Sequence changes in a nanobody designed against UPF0310 protein H0W62_07230

The target is UPF0310 protein H0W62_07230, or possibly one domain of it. The site combines a helical stretch rich in aromatic residues with nearby loops and strands that offer backbone groups and charged side chains.

Target sequence: MAKYFLICASRDHVLKGVTGGFAQAGHGRKDLISKPSKGDWLVFYSSKDKFENGIPLQKFTALGQVVDEEPYQPNTRDNFKPYRRNVKFKNSQEVEIRPLLARLTFIKNKKEWGFYFISGFREIAKEDFDIIKNAMK

Starting nanobody (VHH) sequence: EVQLVESGGGLVQPGGSLTLSCAASGFTFSNYVMAWYRQAPGKKRELVAAISVGGRTFYMDSVKGRFTISRDNAKNSVYLQMNSLRAEDTAVYYCARWDDITSDYDSWGQGTLVTVSS

All structures here are computed rather than measured, so every effect on binding is a prediction. Numbering runs sequentially along each chain, not by an antibody scheme, and residues belong to the binder unless marked as the target's.

At the start, framework Leu47, CDR2 Ala50 and Phe58, and CDR3 Trp98 gather around target Phe115. Val33 and Ser52 rest against target Ile118, and CDR3 forms hydrogen bonds with target Lys108, Ser119 and Arg122.

The first step makes two CDR2 changes, p.Val53Glu and p.Gly54Ile, where neither original residue touches the target consistently. The variant's predicted affinity rises above that of the starting design, and it becomes the current lead. Glu53 hydrogen-bonds to target Ser119 and the target Gly120 backbone, while Ile54 lies against target Gly26. Asn31 gains a bond to target Arg29 and Ser52 one to the target Ile118 backbone, although Asp100 loses its bond to target Ser119. Pairing a hydrogen-bond acceptor with a nonpolar side chain seems to extend the interface, but neither change can be credited alone.

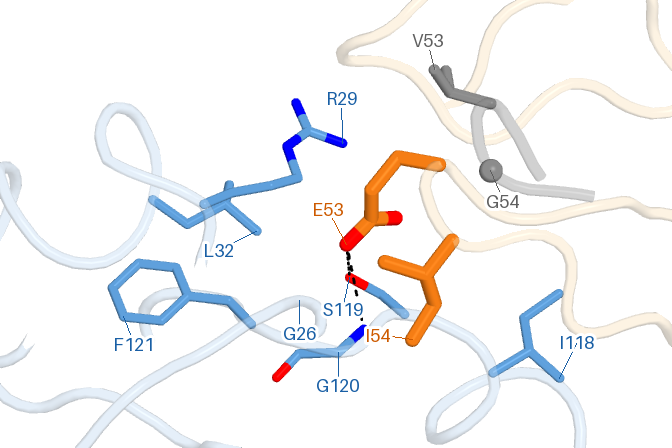
Changes p.Val53Glu and p.Gly54Ile, with old side chains gray, new ones orange, and target residues including Gly26, Ser119 and Gly120 blue. Only one of the repeated predictions is pictured each time, with dashes for its possible hydrogen bonds; the text counts only contacts that most of the models share.

Next, p.Val33Pro replaces a CDR1 valine that touches target Phe115. This variant is predicted to be a far weaker binder than the current lead. No reliable bound arrangement emerges, possibly because proline removes a backbone hydrogen-bond donor and constrains the chain beside the hydrophobic patch.

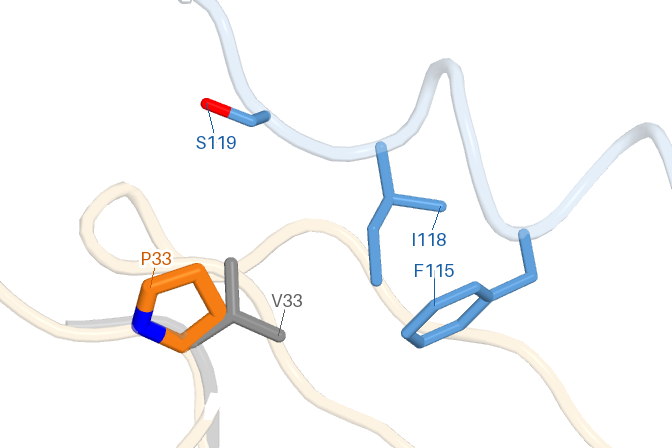
Change p.Val33Pro overlaid on the earlier pose, with target Phe115, Ile118 and Ser119.

The change p.Ile54Ser puts a small polar residue where isoleucine meets target Gly26. The computed result is a loss in binding. The nanobody adopts a different pose, with Ser54 hydrogen-bonded to target Glu112, which suggests that the isoleucine helps to maintain the lead's orientation.

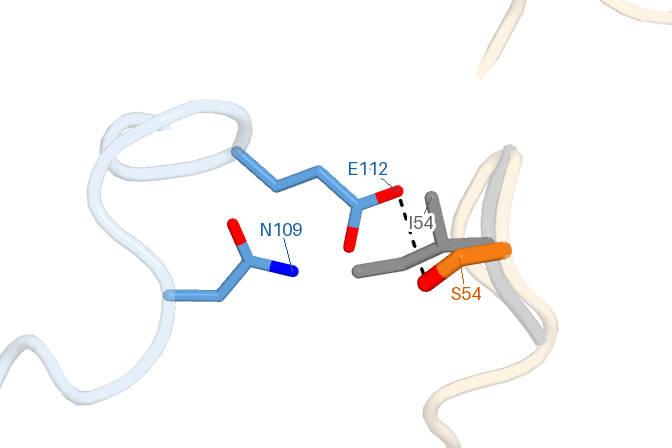
Change p.Ile54Ser with target Asn109 and Glu112, the old binder overlaid on the new pose.

The following step combines p.Ala50Ile and p.Arg56Asn. Ala50 touches target Phe115, while Arg56 lies along target Cys8 and Ile118 and bonds to that cysteine's backbone. The pair leaves the modeled hold on the target much looser, with no dependable pose. Crowding at position 50 or loss of arginine's reach could each be responsible.

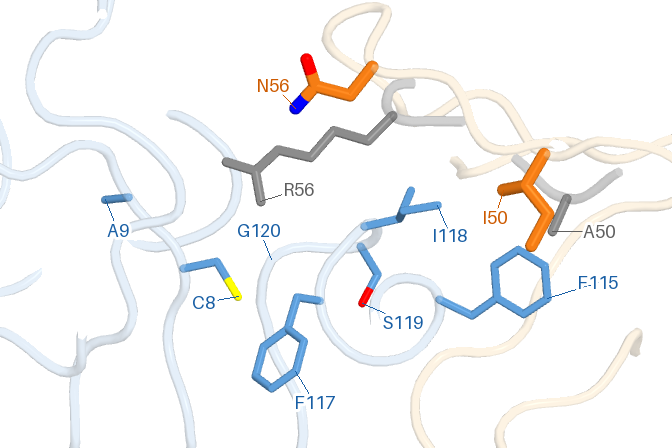
Changes p.Ala50Ile and p.Arg56Asn with target Cys8, Phe115 and Ile118.

In p.Ile54Leu with p.Phe58Ile, the outgoing isoleucine contacts target Gly26, and the phenylalanine spans target Glu112, Gly114, Phe115 and Ile118. Predicted affinity sinks far below that of the current lead, and the binder cannot be placed with confidence. A branched side chain may cover this surface less well than a flat ring, though the leucine could also contribute.

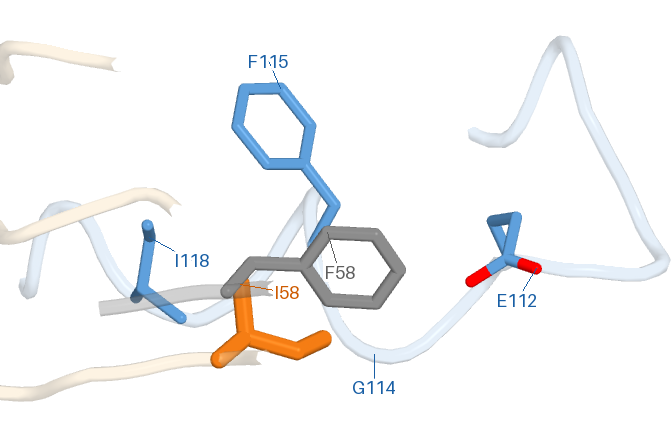
Change p.Phe58Ile with target Glu112, Gly114, Phe115 and Ile118.

The change p.Ser52Tyr replaces a serine that both touches target Ile118 and hydrogen-bonds to its backbone. The variant is expected to bind far more weakly than the current lead. It has no convincing pose, probably because a bulky ring cannot fit where a short hydroxyl group approaches the target's main chain.

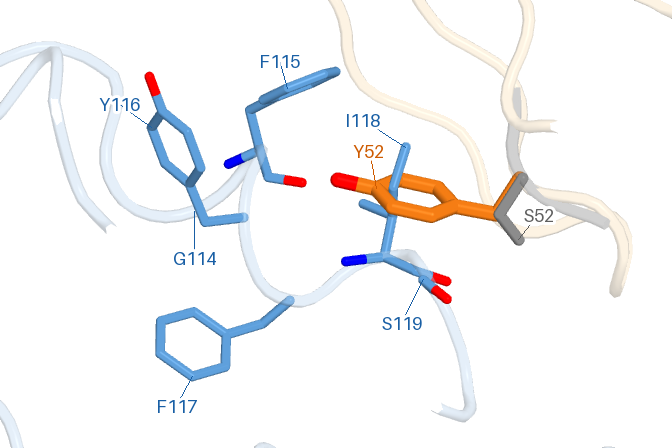
Change p.Ser52Tyr overlaid on the earlier pose, with target Phe115, Ile118 and Ser119.

The next pair is p.Ile51Tyr in CDR2 and p.Ile101Thr in CDR3. Ile51 only grazes target Ile118, and Ile101 has no lasting partner. The binding prediction is a gain, and both changes enter the current lead. Neither new residue contacts the target steadily. Elsewhere, Leu47 reaches target Glu112, Ile54 gains packing and a backbone hydrogen bond with target His27, and Ser103 loses a backbone bond to target Lys108. An indirect effect on loop shape is plausible, but the two contributions cannot be separated.

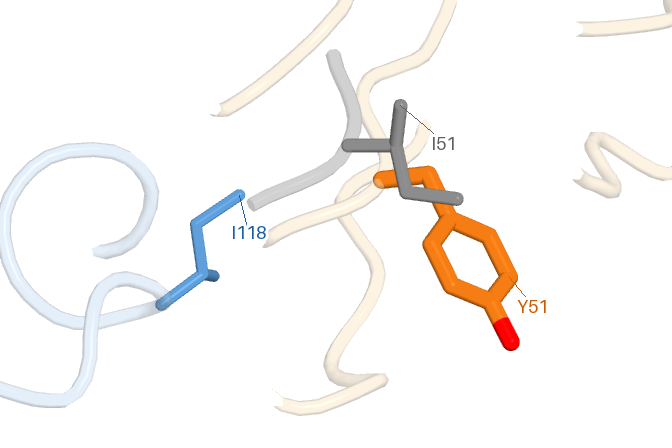
Change p.Ile51Tyr with target Ile118.

The change p.Thr102Asn alters a CDR3 residue whose backbone bonds to target Lys108. It leaves the predicted hold tighter and is carried forward. Asn102 keeps that bond, Arg56 registers a bond to the target Cys8 backbone again, and Leu47 leaves target Glu112. Because the new side chain adds no contact of its own, the reason for the gain is unclear.

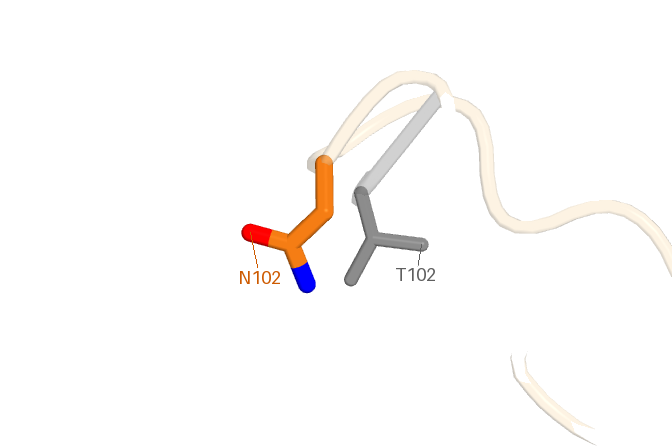
Change p.Thr102Asn, with no target residue near enough to be drawn.

With p.Ile54Gln, an amide replaces the isoleucine now resting on target Gly26 and Gly120. Computed affinity falls far below that of the current lead. Gln54 still touches target Gly26 and bonds to the target Ser119 backbone, but Glu53 loses its bonds to target Ser119 and Gly120. The new polar contact appears to come at the expense of its neighbor's.

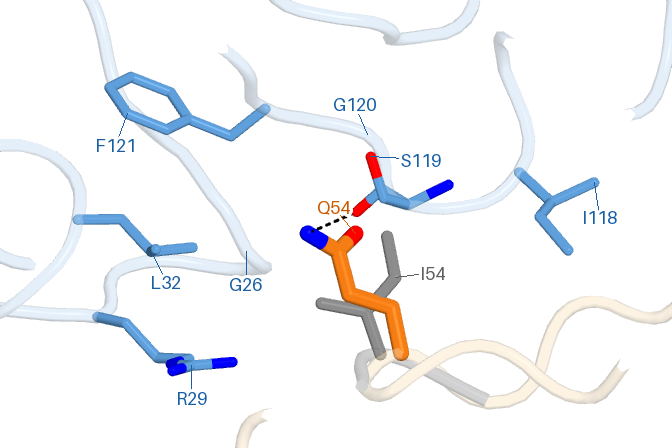
Change p.Ile54Gln with target Gly26, Ser119 and Gly120.

Another step joins p.Thr57Ile and p.Asp100Gln. Thr57 brushes target Ile118, while Asp100 engages target Arg122 through packing, a backbone hydrogen bond and a salt bridge. The variant is about equal to the current lead in predicted binding and is not adopted. Ile57 remains peripheral. Gln100 stays against target Arg122 and bonds to target Ser119 and the target Phe121 backbone, which may offset the missing salt bridge and contacts lost by Arg56 and Phe58.

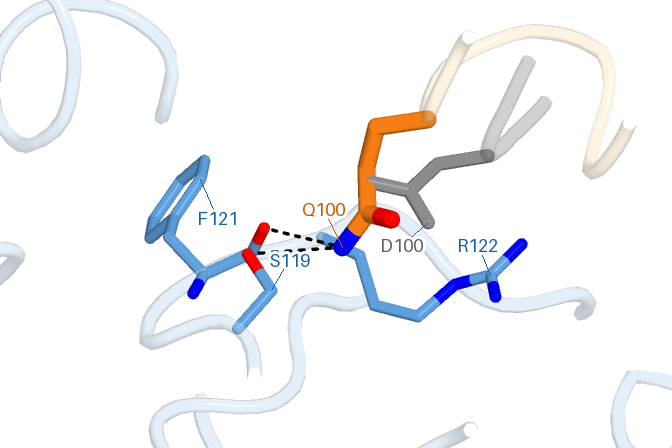
Change p.Asp100Gln with target Ser119, Phe121 and Arg122.

The changes p.Asn31Trp and p.Ser103Ile come together. Asn31 bonds to target Arg29, and Ser103 touches target Lys108 while bonding to target Arg122 and the target Phe106 backbone. The predicted effect is a large loss, without a trustworthy pose. Both replacements trade a compact polar group for hydrophobic bulk, so either could disrupt these bonds.

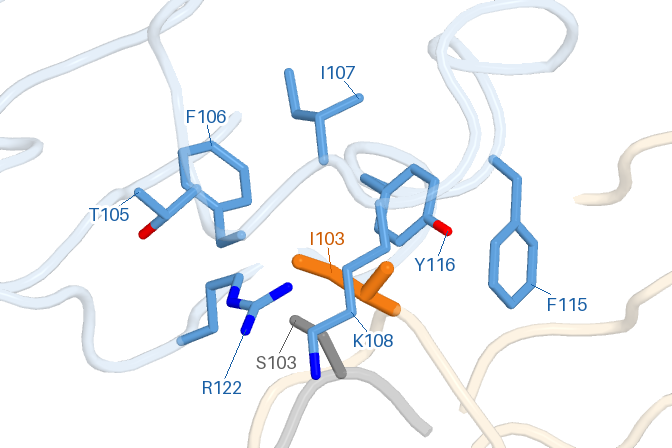
Change p.Ser103Ile overlaid on the earlier pose, with target Phe106, Lys108 and Arg122.

On its own, p.Ala50Val enlarges the methyl side chain facing target Phe115. It leaves the computed hold far looser, and no bound arrangement is well supported. There seems to be little room beside the ring, consistent with the earlier variant containing Ile50.

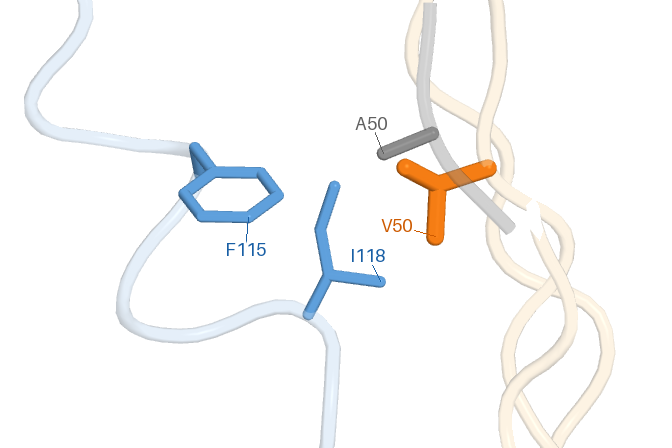
Change p.Ala50Val with target Phe115 and Ile118.

The pair p.Phe58Asn and p.Ser103Asp replaces the ring beside target Phe115 and Ile118 and the serine bonded to target Phe106 and Arg122. Predicted affinity drops far below that of the current lead, with no reliable placement. Asparagine offers little nonpolar surface, and aspartate cannot donate a side-chain hydrogen bond as serine can, so either may matter despite the positive charges near position 103.

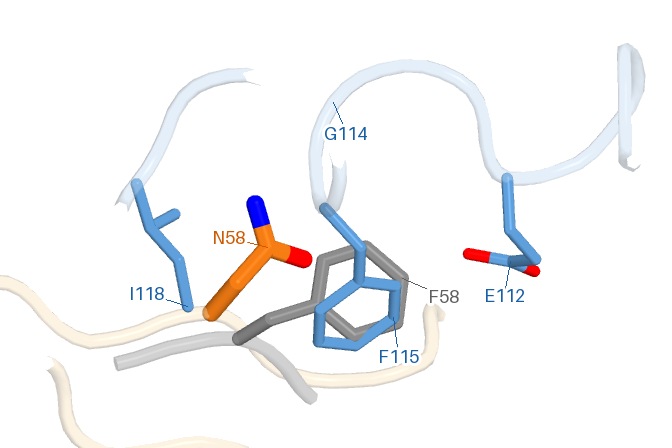
Change p.Phe58Asn with target Glu112, Gly114, Phe115 and Ile118.

The change p.Ser52Asn revisits the serine bonded to the target Ile118 backbone. The variant is modeled as a far weaker binder than the current lead. Asn52 preserves serine's contacts, but Glu53 leaves target Ser119 for a salt bridge with target Arg29, which loses its bond to Asn31. Even slightly greater size here may rearrange the surrounding polar network.

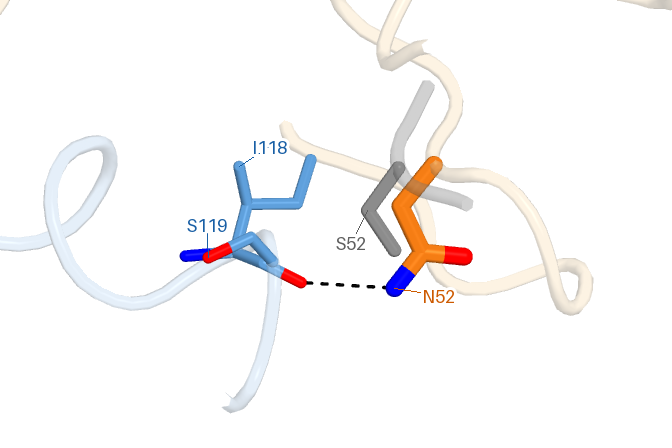
Change p.Ser52Asn with target Ile118 and Ser119.

In p.Glu53Ile with p.Ser103Pro, the outgoing glutamate bonds to target Ser119 and Gly120, and the serine to target Phe106 and Arg122. The computed outcome is a large loss in binding. No credible pose is found, perhaps because neither new side chain can form hydrogen bonds.

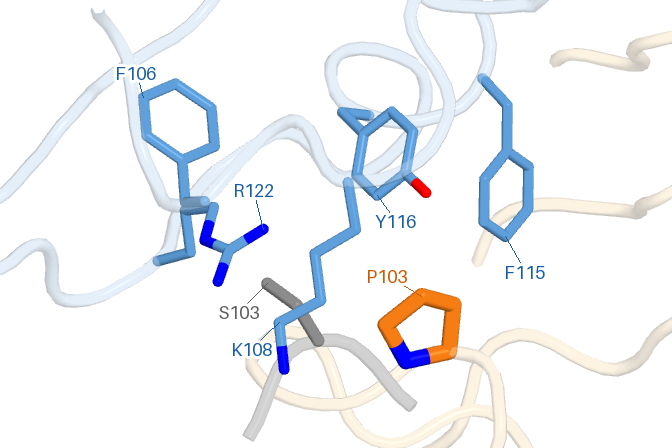
Change p.Ser103Pro overlaid on the earlier pose, with target Phe106, Lys108 and Arg122.

The change p.Val33Met lengthens a residue that now sits against target Phe115 and Ser119. It leaves the predicted hold much looser than the current lead's. Met33 contacts target Phe115 and Ile118, but Glu53 loses its hydrogen bonds and Ile54 shifts from target Gly120 to target Ser119. The longer side chain probably displaces CDR2.

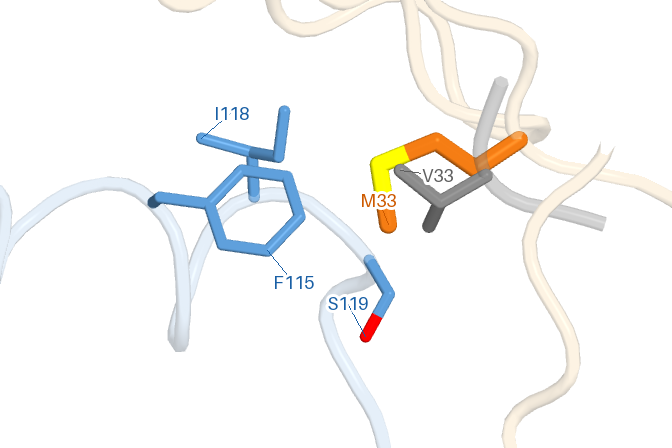
Change p.Val33Met with target Phe115, Ile118 and Ser119.

The combination of p.Ile54Gln and p.Ser103Pro replaces the isoleucine on target Gly26 and Gly120 and the serine contacting target Phe106, Lys108 and Arg122. Expected affinity sinks far below that of the current lead, and the pose is uncertain. Gln54 already gives a large predicted loss alone, so proline's share is unknown.

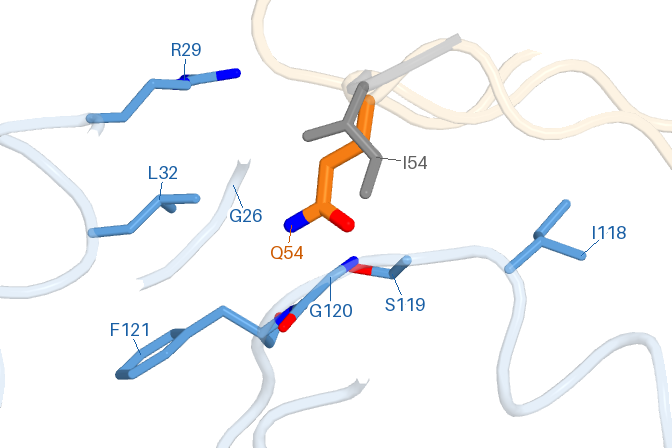
Change p.Ile54Gln overlaid on the earlier pose, with target Gly26, Ser119 and Gly120.

The best design overall carries p.Ile51Tyr, p.Val53Glu, p.Gly54Ile, p.Ile101Thr and p.Thr102Asn. It is predicted to bind far better than the starting nanobody, with moderate confidence in the modeled interface.

Final sequence: EVQLVESGGGLVQPGGSLTLSCAASGFTFSNYVMAWYRQAPGKKRELVAAYSEIGRTFYMDSVKGRFTISRDNAKNSVYLQMNSLRAEDTAVYYCARWDDTNSDYDSWGQGTLVTVSS

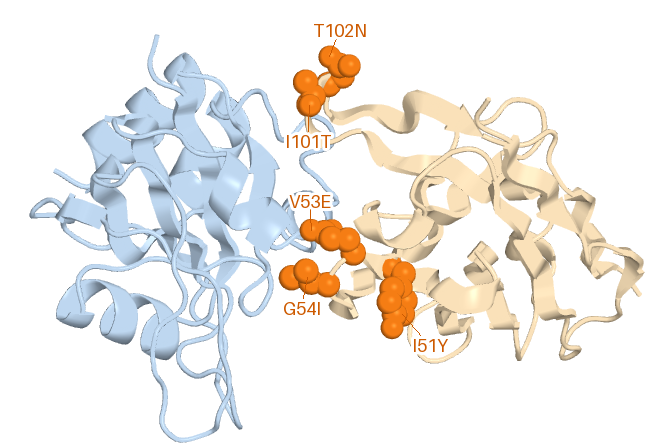
The final complex, with the target pale blue, the binder pale orange, and side chains that differ from the start as orange spheres.

Against this target, the predictions favor a close fit around target Phe115 and Ile118, made by compact Val33, Ala50 and Ser52 and an aromatic ring at position 58, although that ring is only replaced in paired changes. Leu47 and Trp98 share this patch but are never varied. Beside it, they favor Glu53 bonding to target Ser119 and Gly120, nonpolar Ile54 over the target's glycines, and long Arg56 reaching target Cys8.

At the edges, the favored design keeps small polar residues: Asn31 for target Arg29, and Asn102 and Ser103 around target Lys108. The Asp100 salt bridge appears replaceable, while Tyr51 and Thr101 are supported only as a pair. The predictions argue against added bulk at positions 33, 50 and 52, proline at 33, polar residues at 54, and new contacts that cost Glu53 its hydrogen bonds.